# Shaping a minibinder's interface with an Apea-like HEPN domain protein

The target is an Apea-like HEPN domain-containing protein from Pseudomonadota, possibly a single domain of it: MGLITKFDAAERQLIQAIRLFFREEDSVSIHTLSEAASQILYDIGKDIGAHSMFRDSDRIREDKRKEFLAILFKSRNFFKHADRDKNEKHEFKDEFNDFSLIEAINLHSTIKKMWIPETIAFHLWFGLNWSHLLVANTEYSAFIENLKAGRPKPFKNEKSLFNEVIDNFRSGRTVAQNVTLAAGL

The starting design is a 67-residue minibinder: NRYERIAEKVVAESKTEEEALAKGKAAFKQMLKDTGEEMSEDEEDDRLFLVSLLVAILWKQKEMQEQ

In silico complex, binder last:
């Protein structure tokens, strides 16, 4: 037992969100944990120059940024409180969690400067599932293409295999150190 | 576990990621022959892909350590 830092709390939330994701558990719970972790990591990372690919996107006009962020955060706010919207209904797509999680792991790796089993497993899953969004000719896109080329069948979104990957490396192993992951979106 | 042991061995023995991935596939198929195990086509594909994921991750770890 002991004191918990903001980073420790965010890392624990992110780990649980990723584990729930690969176990195909409740998407609202995944989103809430992922967004909570992402916000803490963004706040911590700002002092060291960490860049959020969504919150700090250069593709959004500065005079539209507040409206864009309101849309971006609508789901997490809906899941967090009901003081002004208690009778509203909200449409939520499970795939929003793919992007919430990839942002969180990018912020996490930038701050920690290493991968952990959960974050590297999700990074591989994201690259396989969303390979058509990856920036060409990066280390990441080349890595994903090597995995795809070694297999005759297309990726089938085999989330249970990624649970096995996490379990294999959680036996006290360090997967990688000093890696900053960029999704290339 | 046995898939991890395959991946560790082929990563240690290989000069490139492509070589490691190819050796991992061959070692998995040889293991099935040696043990006499029968798997459905779908299960075999899933197990092979698991080996490939483990090889890829361990290869990335090896590259990071060697820099």

The site is a largely helical surface of the target, with a nonpolar center that includes I120, L124, F143, L161, V165 and F169. Binder helix 3 lies across it, with its acidic beginning near a target loop carrying R151, K153 and K156. Binder helix 2 meets the target at F143 and N146, while helix 1 begins near target N168.

Every structure and every effect on binding described here comes from computation, not measurement. Each trial makes one or more swaps in the binder and is compared with the reference, the best design up to that point.

## Helices 1 and 2 and the middle of helix 3

Trial 1 makes E8W/F49W. In the binder, E8 of helix 1 has no lasting partner, while F49 of helix 3 rests against target L128, R151, F155 and L161. The pair is predicted to leave binding about unchanged and is not kept. W8 also finds no steady partner. W49 retains the old contacts and adds target L147, but binder E18 loses its hydrogen bond to target N146. The added aromatic surface appears to bring no net benefit.

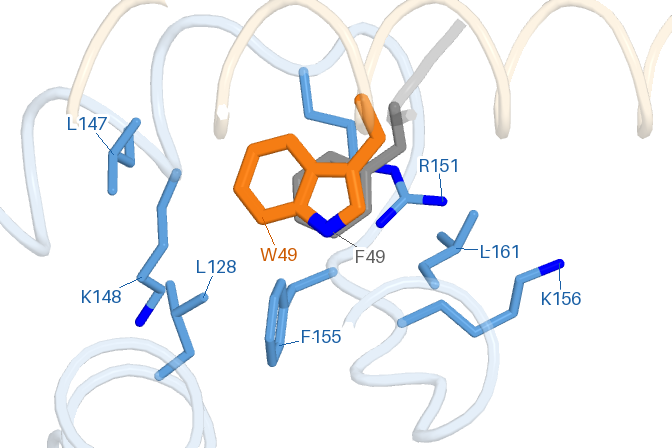
The F49W swap, with the old side chain in gray, the new one in orange, and target residues including L128, L147, R151 and F155 in blue. In every panel, a dashed line is a polar contact in that particular model; only those that persist from model to model count as bonds in the text.

Trial 2, E4W, replaces a helix 1 glutamate that only grazes target N168 and R173. The swap is computed to be neutral, so the starting design remains the reference. W4 lies against target N168, F169, G172 and V175 and forms a backbone hydrogen bond with N168. Binder E18 again loses its bond to target N146, which may offset the new contacts.

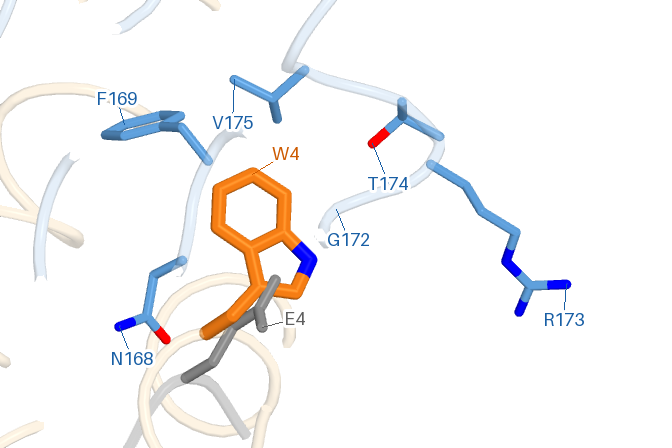
The E4W swap beside target N168, F169, G172 and V175.

Trial 3 combines E17W/L53A. Binder E17, in helix 2, touches target F143, and binder L53, in helix 3, sits against target F162 and V165. By the model, this variant is less likely to bind, and it is set aside. Its placement on the target is too uncertain for contacts to be read. Removing a leucine from the nonpolar center is a plausible cause, but the two swaps cannot be separated.

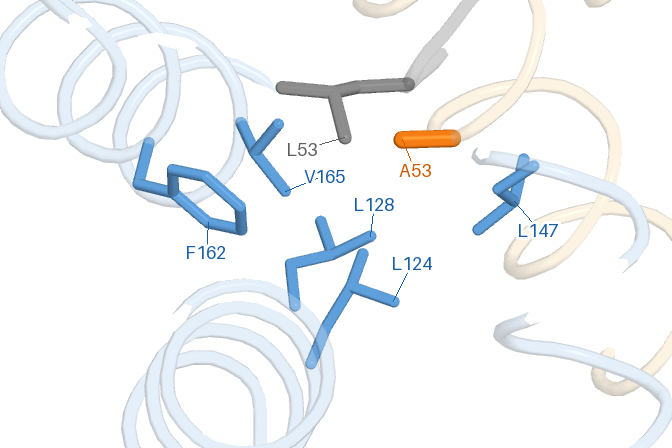
The L53A swap with target L124, L128, L147, F162 and V165.

Trial 4 makes E17Y alone, replacing the glutamate beside target F143. It is predicted to strengthen binding greatly and becomes the reference. Y17 lies against target F143 and N146 and hydrogen-bonds to the F143 backbone. Binder E18 and L21 now also rest on target N146, with L21 reaching L147. An aromatic ring probably suits the neighboring phenylalanine better than a carboxylate does, helping helix 2 settle onto the target.

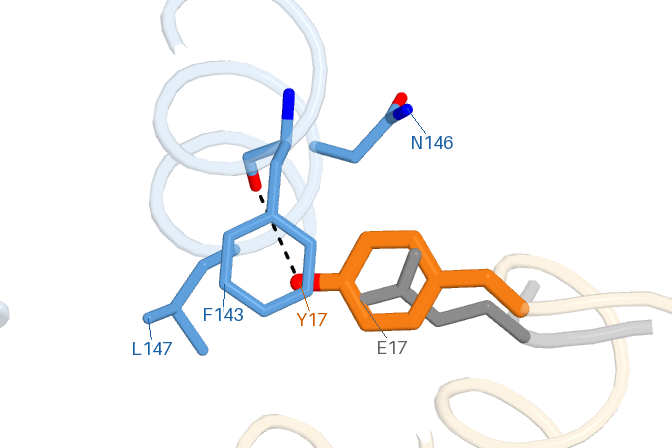
The E17Y swap beside target F143, N146 and L147.

Trial 5 adds E4L/L50A. In the reference, binder E4 forms a salt bridge with target R173, and binder L50, in helix 3, touches target L161 and E164. Together the swaps are predicted to stabilize the complex, and both are carried forward. L4 trades the salt bridge for contact with target N168 and F169, while A50 keeps L161 and no longer reaches E164. The gain could come from nonpolar contact at position 4, reduced bulk at position 50, or both.

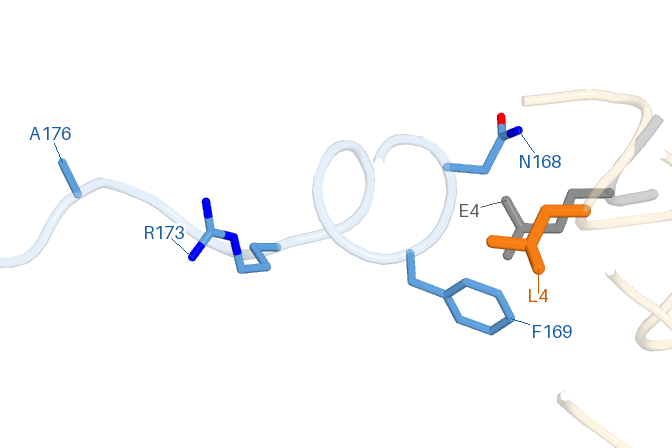
The E4L swap near target N168, F169 and R173.

## The rim around target N146, E164 and N168

Trial 6, A50V, enlarges the alanine that touches target L161. The change is computed to be unfavorable, and alanine stays. V50 reaches target E164 as well as L161, but binder F49 loses target L147 and other contacts shift along helix 3. Valine branches close to the backbone and favors helices less than alanine does, so it may disturb how this helix sits.

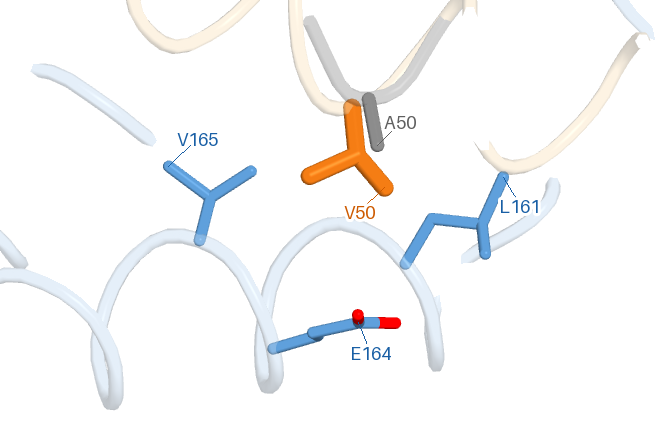
The A50V swap with target L161, E164 and V165.

In trial 7, E18D shortens a helix 2 residue that both leans on target N146 and hydrogen-bonds to it. This is predicted to weaken binding and is dropped. D18 keeps the hydrogen bond but loses the close packing. Since the charge is the same, glutamate's extra methylene probably supplies useful reach and contact surface.

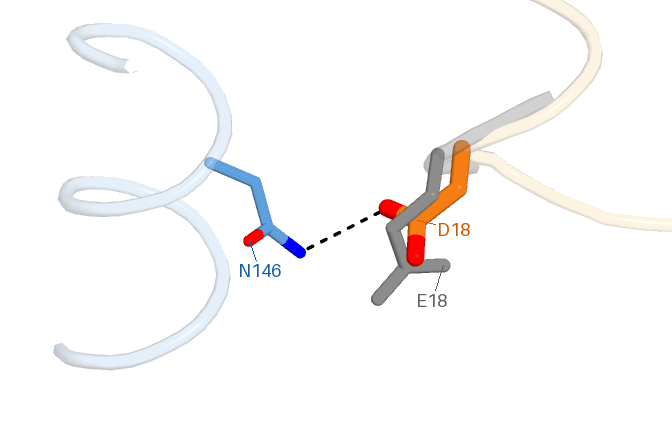
The E18D swap next to target N146.

Trial 8 makes L4F, where leucine meets target N168 and F169. The predicted stability of the complex is about the same, and the reference keeps leucine. F4 touches the same target residues, which suggests that this edge has room for a ring but offers it nothing extra.

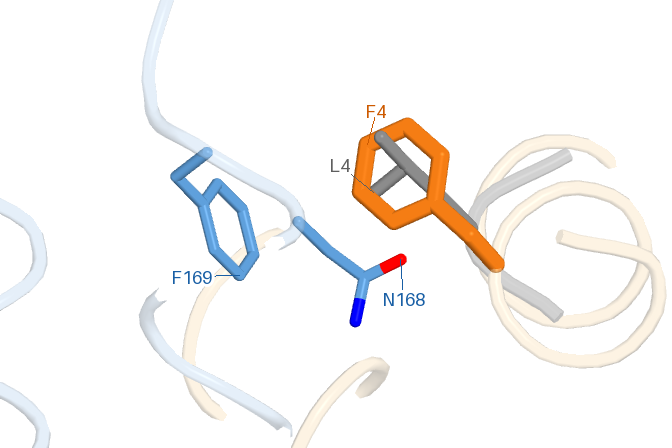
The L4F swap beside target N168 and F169.

Trial 9, A50K, puts a long, positively charged side chain in place of the alanine next to target L161. It is predicted to diminish binding and is not retained. Yet K50 keeps that contact, forms a salt bridge with target E164 and hydrogen-bonds to target N168, although binder N1 no longer rests on N168. The cost of immobilizing and partly desolvating lysine may exceed what these bonds return. Taken with valine, the result suggests that position 50 prefers a small residue.

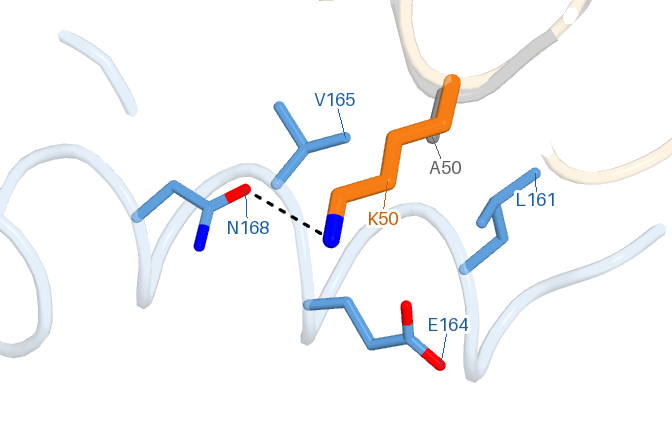
The A50K swap among target L161, E164, V165 and N168.

## The helix 3 face and its neighbors in helix 2

Trial 10 makes F49K. In the reference, the phenylalanine is surrounded by target L128, L147, R151, F155, L161 and F162. By the model, the variant is about as likely to bind, and F49 stays. K49 keeps contact with target R151, F155 and L161 and hydrogen-bonds to the backbone of P154, while binder L53 picks up target F155 and L161. Lysine's hydrocarbon stem may stand in for part of the ring while its amino group finds a polar partner.

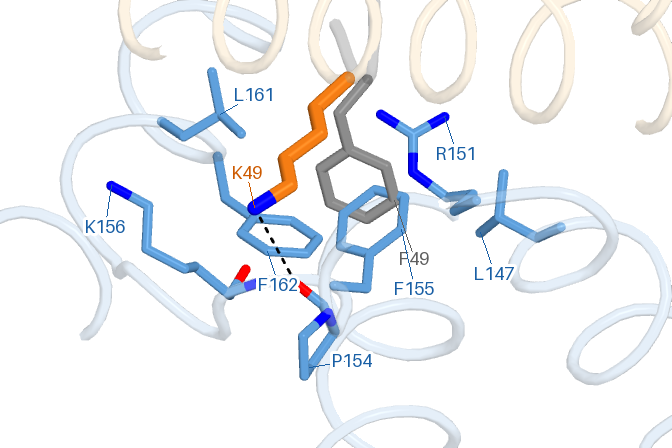
The F49K swap with target R151, P154, F155 and L161.

Trial 11, I57G, removes a helix 3 side chain that contacts target P117, I120, A121 and F169. The swap is predicted to boost binding and joins the reference. G57 only brushes target I120, L124 and F169, but its neighbors gain partners: binder L53 reaches target L124 and L161, and binder A56 reaches target L147. Glycine usually costs helix stability, so a likely explanation is that losing the bulk lets helix 3 fit closely enough to outweigh that cost.

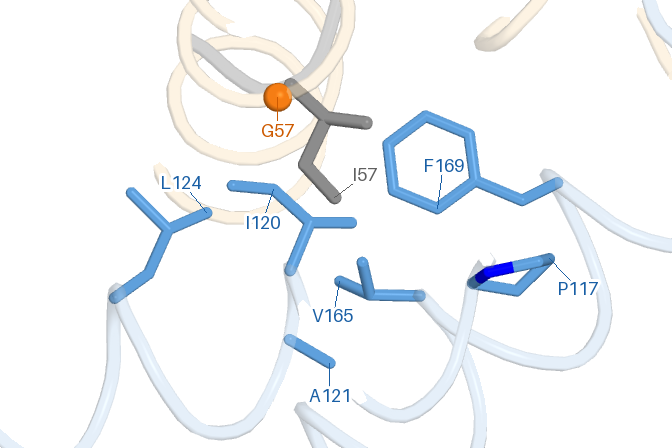
The I57G swap facing target P117, I120, A121, L124 and F169.

Trial 12 makes K25G in helix 2, where the lysine has only a glancing contact with target G150. The computed effect is neutral, leaving the reference as it is. G25 has no consistent partner, and binder K60 gains contact with target W115. The lysine at position 25 seems to contribute little to the interface.

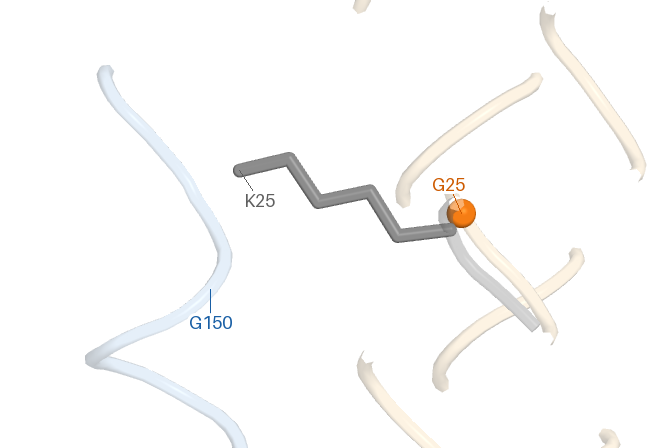
The K25G swap near target G150.

In trial 13, G57F replaces the glycine that lightly touches target I120, L124 and F169. It is predicted to destabilize the complex severely and is rejected. F57 contacts target P117, I120, A121, V165 and F169. However, binder L54 loses target N168, and binder Q61 loses both its packing against target W115 and its hydrogen bond to that residue's backbone. The ring probably acts as a wedge, making contacts of its own while propping other parts of the helix away.

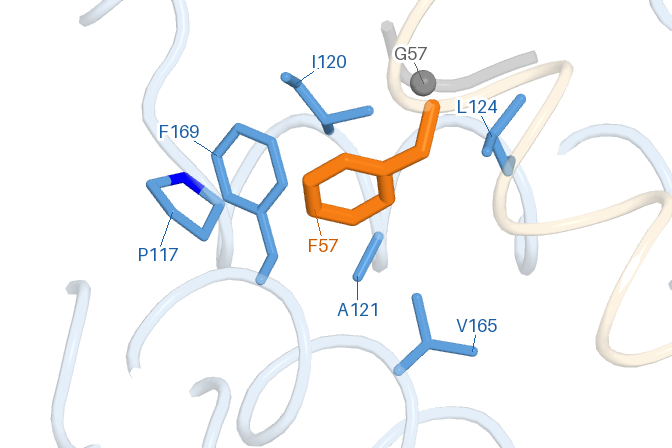
The G57F swap among target P117, I120, A121, V165 and F169.

Trial 14, Y17F, removes the hydroxyl from the tyrosine that lies on target F143 and N146 and hydrogen-bonds to the F143 backbone. Binding is predicted to hold about steady, and tyrosine remains. F17 preserves the ring contacts without the hydrogen bond. The large gain in trial 4 therefore seems to come mainly from the ring.

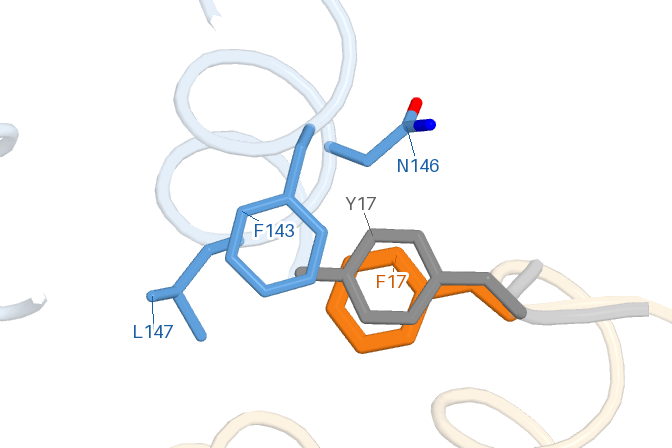
The Y17F swap beside target F143, N146 and L147.

## The basic loop, the periphery and the nonpolar center

Trial 15 combines E8S/F49E. Binder E8 just reaches target V175, while binder F49 sits among target L128, L147, R151, F155 and L161. The pair is computed to be unfavorable and is discarded. S8 only skims target V179. E49 forms a salt bridge with target R151 and keeps L161 but loses L128, L147 and F155, and binder D45 and D46 lose their own salt bridges to R151. The new carboxylate may compete for an arginine that was already paired, although a contribution from E8S cannot be excluded.

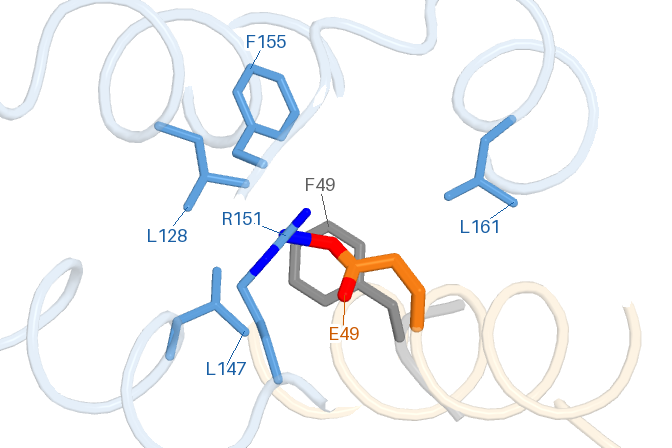
The F49E swap with target L128, L147, R151, F155 and L161.

Trial 16 makes G36D in the binder loop between helices 2 and 3, where the glycine has no sustained contact with the target. It is predicted neither to strengthen nor to weaken binding appreciably, and it is not adopted. D36 also stays clear of the target, presumably too far away for its charge to matter.

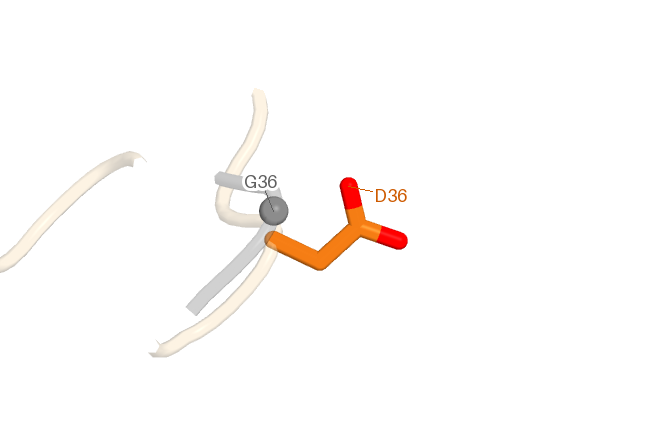
The G36D swap, with no target residue close enough to be drawn.

Trial 17 makes L4N/A56L. Binder L4 rests on target F169, and binder A56, in helix 3, fits against target L124, F143 and L147. By the model, the variant is far less likely to bind, so neither swap is kept. N4 exchanges the nonpolar contact for a hydrogen bond to the backbone of target N168, and L56 retains only target L147. In helix 2, binder E18 loses its hold on target N146, and the hydrogen bond from binder Y17 moves from target F143 to N146. Crowding at position 56 could have shifted helix 2, but the trial isolates neither swap.

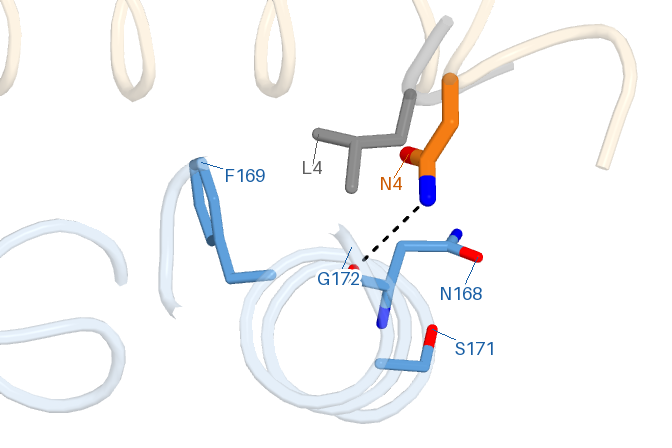
The L4N swap near target N168, F169, S171 and G172.

Trial 18, G57W, places tryptophan where glycine makes light contact with target I120, L124 and F169. The swap is predicted to diminish binding sharply, and glycine stays. W57 touches target P117, I120 and F169, while binder L54, K60 and Q61 lose their packing against target N168, I120 and W115, respectively. As with phenylalanine, bulk here probably keeps helix 3 from seating fully.

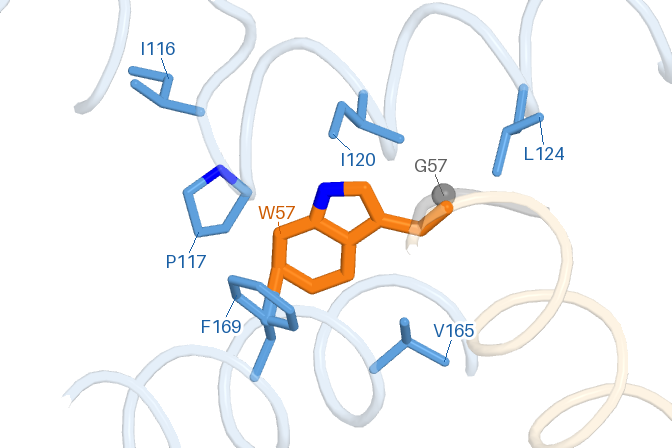
The G57W swap facing target P117, I120, L124 and F169.

## What the target wants from a binder

The best design overall is the reference established in trial 11. It carries E4L/E17Y/L50A/I57G, which together are predicted to strengthen binding greatly over the start, and its interface is modelled with confidence.

Its sequence is: NRYLRIAEKVVAESKTYEEALAKGKAAFKQMLKDTGEEMSEDEEDDRLFAVSLLVAGLWKQKEMQEQ

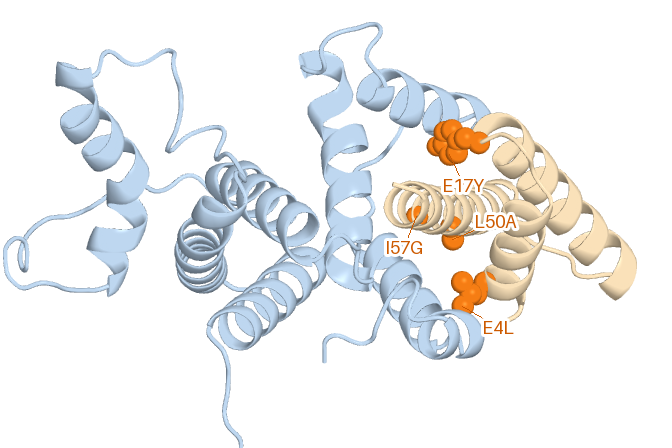
The whole final complex, with the target in pale blue, the binder in pale orange, and the side chains that differ from the start as orange spheres.

The predictions favor a binder whose helix 3 lies close against the target's nonpolar center. Binder F49, L53, L54, A56 and L58 supply that face. At one end, binder D42, D45 and D46 pair with the target's basic loop, and at the other, binder Q61 and M64 meet target W115. Most of these roles are inferred from contacts alone. Position 49 accepts phenylalanine, lysine and apparently tryptophan, all of which offer substantial hydrocarbon surface. Small residues are favored between the larger ones: alanine at 50, glycine at 57 and, less certainly, alanine at 56.

On helix 2, the predictions favor tyrosine or phenylalanine at 17, against target F143, and glutamate over aspartate at 18, against target N146. On helix 1, leucine and phenylalanine serve about equally at position 4 beside target F169, although no trial isolates a benefit there. The swaps at peripheral positions 25 and 36 make little difference.

The predictions argue most strongly against a large aromatic residue at 57, and they also disfavor valine or lysine at 50. Paired swaps cast suspicion on glutamate at 49, alanine at 53 and leucine at 56, without clearing their partners. On this target, a side chain's new contacts appear to help only when the rest of the binder can still sit closely against the surface.